Interviewer: How does a nanobody grip a site where exposed charges border nonpolar side chains and bare backbone?

Designer: It must repay the cost of displacing water from each. Our target is a Planctomycetota bacterium thioesterase. Every structure and binding outcome here is computed, not measured.

Interviewer: The target is MPAQTHRIRVRYAETDQMGVAHHAAFVTWLEEARIAWMRSNGLSYRDIEASGTMMPVVDVHVIYKRPAKFDDVLEFVTTAKASGPSRVVFATTISRGGDQLAVAEVTIAAVDAAGKPIRIPAEILPLFTA

The starting nanobody is QVQLQESGGGVVGPGGSLRLACAFSGRTDNLDNVAWFRQTPGEERDFVAAIRLSDGSTSYGDFVEGRFTITRDNAKNTVNLQMNFLKPEDTADYYCAATDEDDDDDFTTYWGQGTQVTVSS

The two are predicted to dock like this:
């Protein structure tokens, strides 16, 4: 599926006294970008969960290159790919005006209500492929 | 790899029926999943129906409400979507998507060109 661009403006609440975003803020921003990617492809966490499939985050890997600062507008460019029968990897590049600030991978897993791994549902699997 | 050909689209009045077909050729041994999606211009794709080829299990989008049936014809290497009681809201381009899974659990999806369904007076 095509990459999706999501934009976030850095807020004071996310920064220290020097106006530098805390590294943990990137994790919440990556969640927003993942949700935006899903919505752009007609997917909703609410609807997937209503069908009996949970998709928790099981891994977050961020490589920080440059700091984000208060009032920066950041671009999150996200792609998604299935990684085996039960997992999806979201790859995101985070930039400010063409300068790369971070690269990240967030892995989610398809599980049932009891937390057991299940196959990615047939209705959504085609959206997570090359 | 895998080649897809959709057919069966057309114009029908409200309450009418159409049967869409998705024909596969090429290297089809590893196909895992066949799905139908639909899209109207300027909107997101909607999931319509899917069949998992390993066990024949099926699923449908909520808006289908029992009106559509997805089936596999092994002899013809096709998957069909029978669409009954069509409504104007069903007007869209309908796309077939076939997903294979290789020996390393990597997935590739092949998309058809689409077939137009129009439900109007």
């Amino acid at each position: 599926m095509p990459a999706q661009t999501h934009r976030i403006r850095v807020r004071y609440a996310e920064t220290d006294q020097m106006g530098v975003a805390h590294h943990a803020a990137f994790v919440t921003w990556l969640e927003e970008a993942r949700i935006a990617w899903m919505r752009s492809n007609g997917l909703s966490y609410r609807d997937i969960e209503a069908s009996g499939t949970m998709m928790p985050v099981v891994d977050v890997h961020v490589i920080y290159k440059r700091p984000a600062k208060f009032d920066d507008v950041l671009e999150f460019v996200t792609t998604a790919k299935a990684s085996g029968p039960s997992r999806v990897v979201f790859a995101t590049t985070i930039s400010r005006g063409g300068d790369q600030l971070a690269v990240a991978e967030v892995t989610i897993a398809a599980v049932d209500a009891a937390g057991k791994p299940i196959r990615i549902p047939a209705e959504i699997l085609p959206l997570f492929t090359a | 790899q895998v080649q897809l050909q959709e057919s069966g689209g057309g114009v029908v009045g409200p309450g009418g029926s159409l049967r869409l077909a998705c024909a596969f050729s090429g290297r089809t041994d590893n196909l895992d999943n066949v799905a139908w999606f639909r899209q109207t211009p300027g909107e997101e794709r909607d999931f319509v129906a899917a069949i998992r080829l390993s066990d024949g299990s099926t699923s449908y989008g909520d808006f289908v409400e029992g009106r559509f049936t997805i089936t596999r014809d092994n002899a013809k290497n096709t998957v069909n979507l029978q669409m009954n009681f069509l409504k104007p809201e069903d007007t869209a381009d309908y796309y077939c998507a076939a997903t294979d899974e290789d020996d390393d659990d990597d997935f590739t999806t092949y998309w058809g060109q689409g077939t137009q369904v129009t439900v109007s007076s």

Numbering is sequential along each chain, not by antibody convention. Each mutant changes the template, the best binder so far. Do Arg52 to Tyr in CDR2 and Asp105 to Asn in CDR3 improve predicted binding?

Designer: Arg52 meets target Ala122 and the Ile120 backbone, close to the like-charged Arg119. Asp105 touches target Pro85 and hydrogen-bonds to Gly84, backbone to backbone. Predicted binding improves greatly, and this becomes the template. Tyr52 lies against Arg119 and hydrogen-bonds to the Ala122 backbone, while Asn105 keeps the Gly84 bond. Relieved repulsion plausibly helps, though neither mutation is isolated.

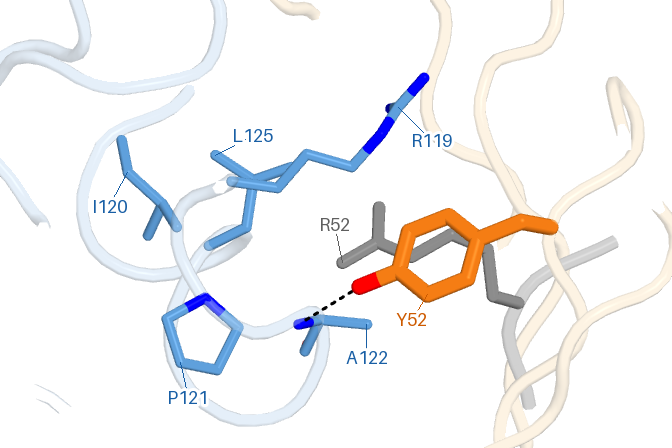
Arg52 to Tyr near target Arg119 and Ala122, with old side chains gray, new ones orange and target residues blue. Throughout, dashed lines are the polar contacts of just the one model drawn; the description keeps to bonds found in a majority of the models.

Interviewer: Which is predicted to bind more tightly, the template or a mutant with Ala50 to Trp and Phe107 to Arg?

Designer: Ala50 in CDR2 grazes target Ala122; Phe107 in CDR3 nestles among target Ala82, Gly84, Pro85, Leu125 and Thr129. The template comes out ahead, by a wide predicted margin. The mutant has no reliable pose. Charge in that largely nonpolar patch, or bulk at 50, may be responsible.

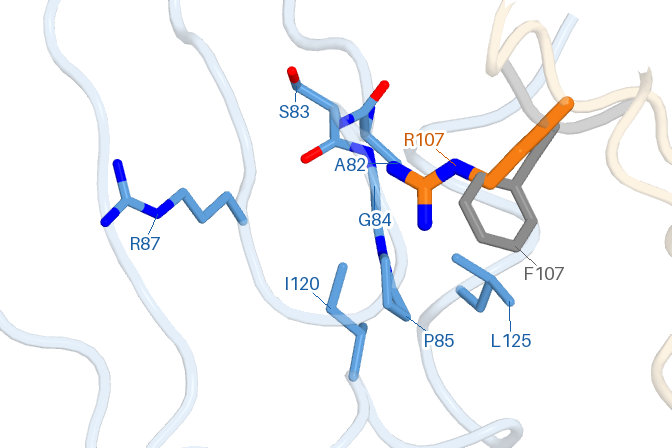
Phe107 to Arg, overlaid on the template's pose, near target Pro85 and Leu125.

Interviewer: Does Asp106 to Glu compromise binding?

Designer: This CDR3 aspartate forms a salt bridge with target Lys81. Predicted binding is intact, about level, and the template stays. Glutamate keeps the bridge, so either length apparently serves.

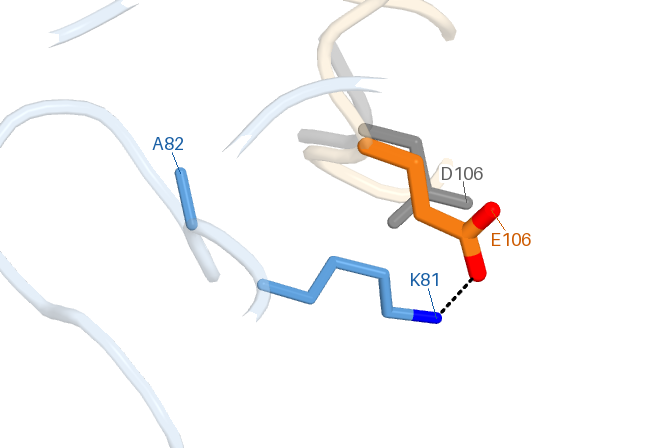
Asp106 to Glu beside target Lys81.

Interviewer: What do Asp32 to Phe and Asp106 to Phe do to complex formation?

Designer: Asp32 in CDR1 pairs with target Arg119, and Asp106 with Lys81. Complex formation is predicted to be strongly disfavored, with no dependable pose. Removing both salt bridges together may cost too much.

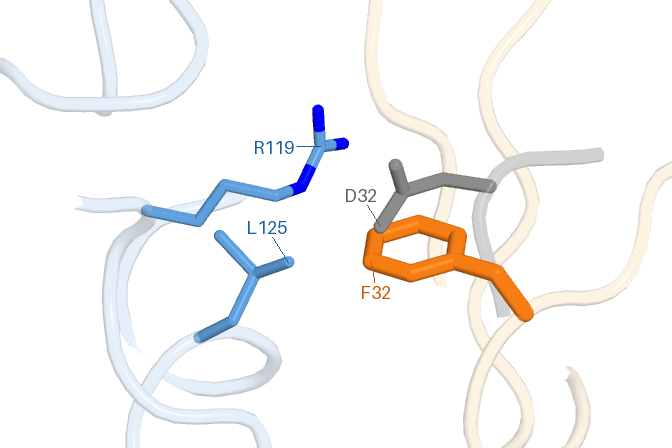
Asp32 to Phe near target Arg119 and Leu125.

Interviewer: Are Asn33 to Ser, Glu101 to Asp and Thr108 to Leu expected to make it stick better?

Designer: All make glancing contact: Asn33 in CDR1 with target Ala122 and Leu125, and in CDR3, Glu101 with Gly84 and Pro85, Thr108 with Thr129 and Ala130. No, predicted binding is far worse, and placement is uncertain. Such light contacts don't explain the loss.

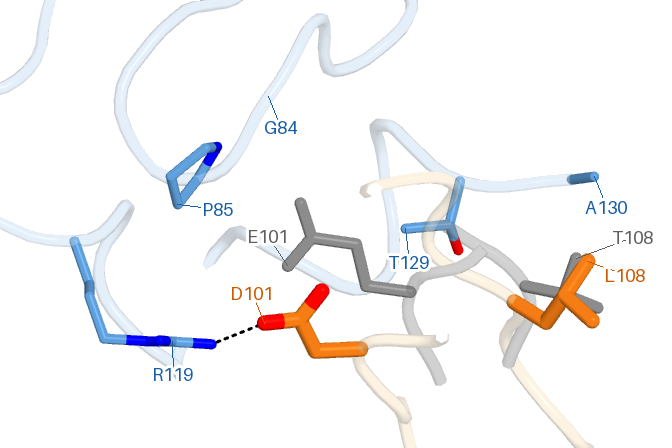
Thr108 to Leu and Glu101 to Asp near target Gly84, Pro85, Thr129 and Ala130.

Interviewer: How does Tyr52 to Arg with Thr108 to Val compare with the template?

Designer: Tyr52 rests against target Arg119 and Ala122; Thr108 skims Thr129 and Ala130. The template is expected to bind far more tightly. The mutant has no trustworthy pose. Renewed repulsion with Arg119 is plausible, but valine may contribute.

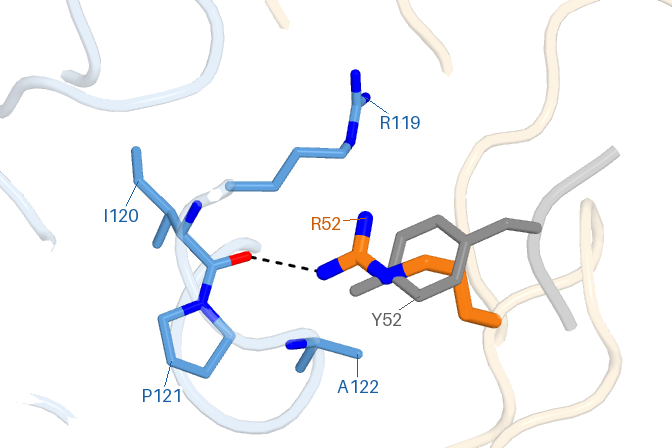
Tyr52 to Arg near target Arg119 and Ala122.

Interviewer: Is binding compromised by Asp32 to Arg and Thr109 to Ala?

Designer: Asp32 pairs with target Arg119; Thr109 in CDR3 touches Pro126 and hydrogen-bonds to Thr129. Yes, severely, in the prediction, and no convincing pose emerges. Arginine could repel Arg119, and alanine lacks a hydroxyl for hydrogen bonding.

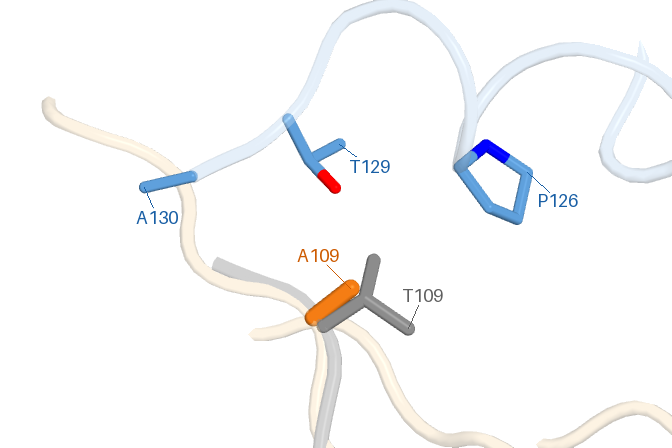
Thr109 to Ala, overlaid on the template's pose, near target Pro126 and Thr129.

Interviewer: What is the forecast for Ala50 to Ser with Ser54 to Lys?

Designer: These CDR2 residues brush target Ala122 and Arg119, respectively. Complex formation is predicted to be heavily disfavored, with the pose unresolved. Lysine beside Arg119 is a suspect, though serine isn't cleared.

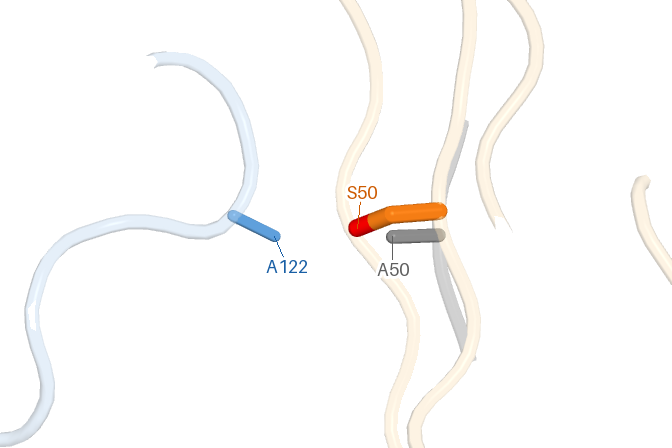
Ala50 to Ser beside target Ala122.

Interviewer: Does Ser54 to Asp improve computed binding?

Designer: Ser54 only just reaches target Arg119. Yes, predicted binding improves, giving a new template. Asp54 forms a salt bridge with Arg119, and the binder's Asp55 joins in as Asp32 lets go. The arginine seems to suit an acidic CDR2.

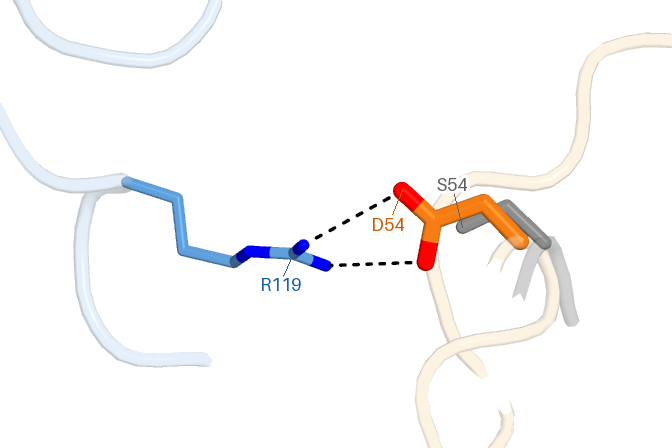
Ser54 to Asp beside target Arg119.

Interviewer: Which is expected to bind more tightly, that template or one with Asp32 to Tyr and Thr99 to Val?

Designer: Asp32 now merely grazes target Leu125, which Thr99 in CDR3 also contacts. The mutant comes out ahead, as modelled, and becomes the template. Tyr32 covers Pro85 and Leu125, Val99 stays against Leu125, and binder Ser57 gains a hydrogen bond to Arg119. Both mutations plausibly suit this nonpolar surface. Unlike Phe32 earlier, this ring displaces no salt bridge.

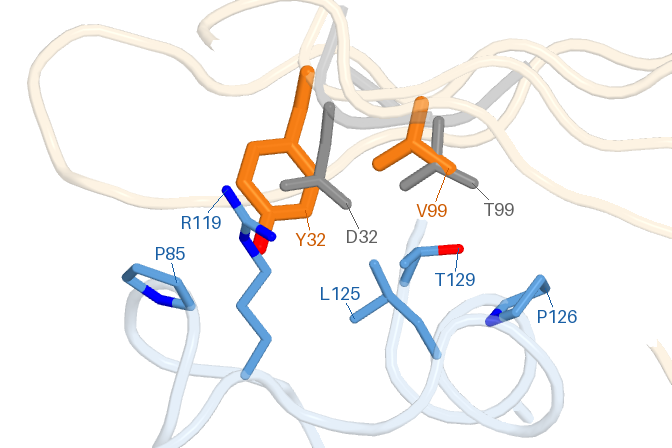
Asp32 to Tyr and Thr99 to Val near target Pro85 and Leu125.

Interviewer: Do Asn33 to Leu and Val34 to Ile compromise binding?

Designer: In CDR1, Asn33 skims target Ala122 and Leu125, while Val34 makes no lasting contact. No, predicted binding is about unchanged, so the template stays. Leu33 settles against Ala122 and Ile34 remains uninvolved, but framework Trp111 loses target Pro126, perhaps offsetting any gain.

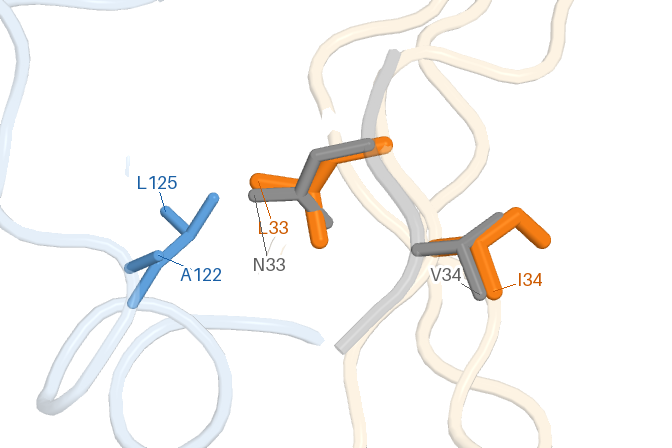
Asn33 to Leu and Val34 to Ile near target Ala122 and Leu125.

Interviewer: How do Tyr32 to Arg, Asp55 to Gly and Phe107 to Leu affect complex formation?

Designer: Tyr32 and Phe107 both contact target Pro85 and Leu125; Asp55 pairs with Arg119. Complex formation is predicted to be strongly disfavored, without a credible pose. Losing the rings and a salt bridge together could explain that.

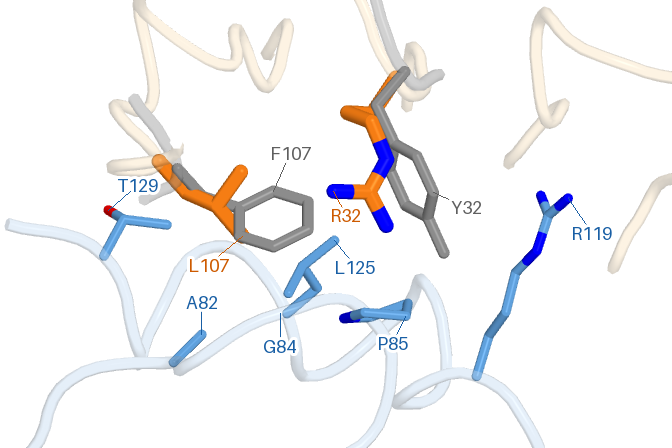
Phe107 to Leu and Tyr32 to Arg near target Pro85, Arg119 and Leu125.

Interviewer: Are Ala50 to Leu, Glu101 to Asn and Thr109 to Gly predicted to help it stick?

Designer: Ala50 brushes target Ala122, and Glu101 brushes Gly84 and Pro85. Thr109 hydrogen-bonds to Thr129 and, through its backbone, Ala130. No, predicted binding is far worse, with no settled pose. Glycine might loosen CDR3, or leucine might crowd Ala122.

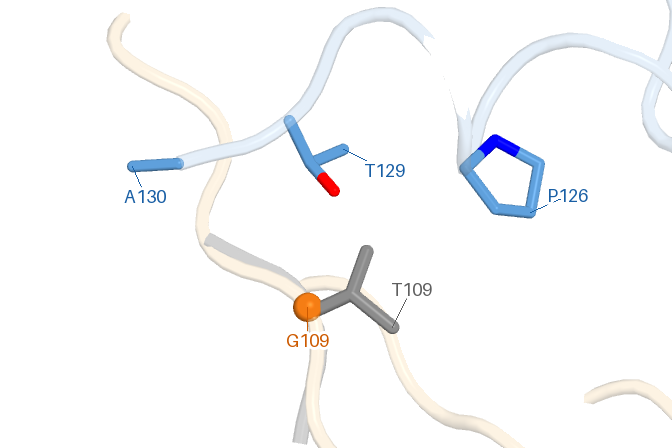
Thr109 to Gly near target Pro126, Thr129 and Ala130.

Interviewer: Compare the mutant carrying Leu53 to Phe, Asp100 to Glu and Asp106 to Glu with the template. Which is predicted to bind more tightly?

Designer: Leu53 in CDR2 and Asp100 in CDR3 make no persistent contact; Asp106 pairs with target Lys81. The prediction favors the mutant, which becomes the template. Glu106 keeps the bridge, while Phe53 and Glu100 stay off the target. Glu106 alone was neutral earlier, and the contacts don't explain this gain.

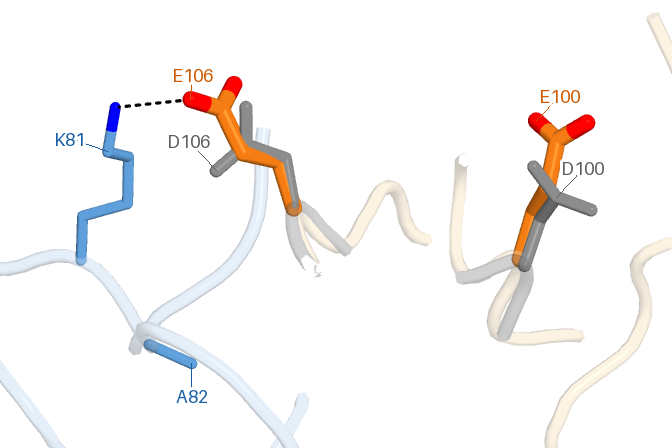
Asp106 to Glu and Asp100 to Glu, with target Lys81 and Ala82.

Interviewer: Do Glu106 to Val, Phe107 to Tyr and Thr109 to Phe compromise binding?

Designer: Glu106 pairs with target Lys81, Phe107 occupies the patch by Pro85, and Thr109 hydrogen-bonds to Thr129 and Ala130. Yes, predicted binding falls sharply, so the template stays. Val106 forfeits the salt bridge, and Tyr107 and Tyr32 both lose Pro85. Phe109 touches Leu125, Pro126 and Thr129 without threonine's hydrogen bonds. Extra nonpolar contact apparently cannot cover these losses.

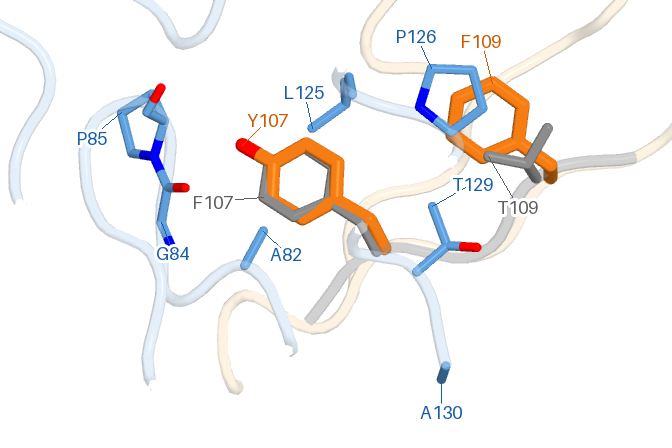
Phe107 to Tyr and Thr109 to Phe near target Pro85, Leu125, Pro126 and Thr129.

Interviewer: Which design is best overall?

Designer: The current template, carrying Tyr32, Tyr52, Phe53, Asp54, Val99, Glu100, Asn105 and Glu106. It is predicted to bind far better than the start, with a confidently modelled interface.

Its sequence is QVQLQESGGGVVGPGGSLRLACAFSGRTDNLYNVAWFRQTPGEERDFVAAIYFDDGSTSYGDFVEGRFTITRDNAKNTVNLQMNFLKPEDTADYYCAAVEEDDDNEFTTYWGQGTQVTVSS

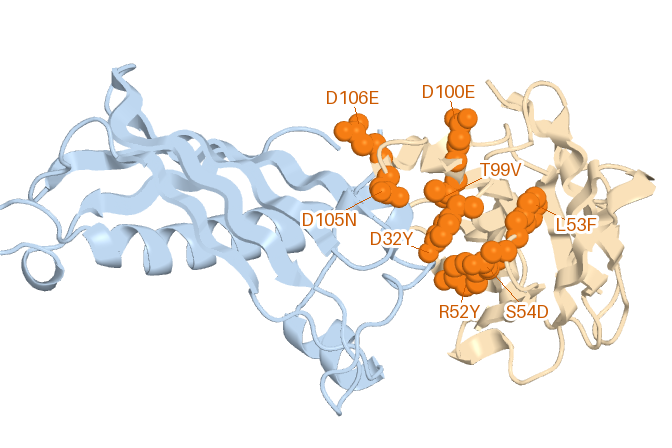
The final complex, with the target pale blue, the binder pale orange and side chains that differ from the start as orange spheres.

Interviewer: What does this target want from a binder?

Designer: The predictions favor acids at binder positions 54 and 55 for target Arg119, with Tyr52 and Ser57 alongside, and an acid at 106 for Lys81. They favor Tyr32, Val99 and Phe107 on the nonpolar surface around target Pro85 and Leu125. Binder Asn105 and Phe107 supply backbone bonds to Gly84 and Ala130, Thr109 bonds to Thr129, and framework Phe37, Phe47 and Trp111 cover the stretch from Ala122 to Pro126.

They argue against positive charge near Arg119, losing the acid at 106, and replacing Ala50, Phe107 or Thr109. Those warnings come from combined mutations, so each position's share remains uncertain.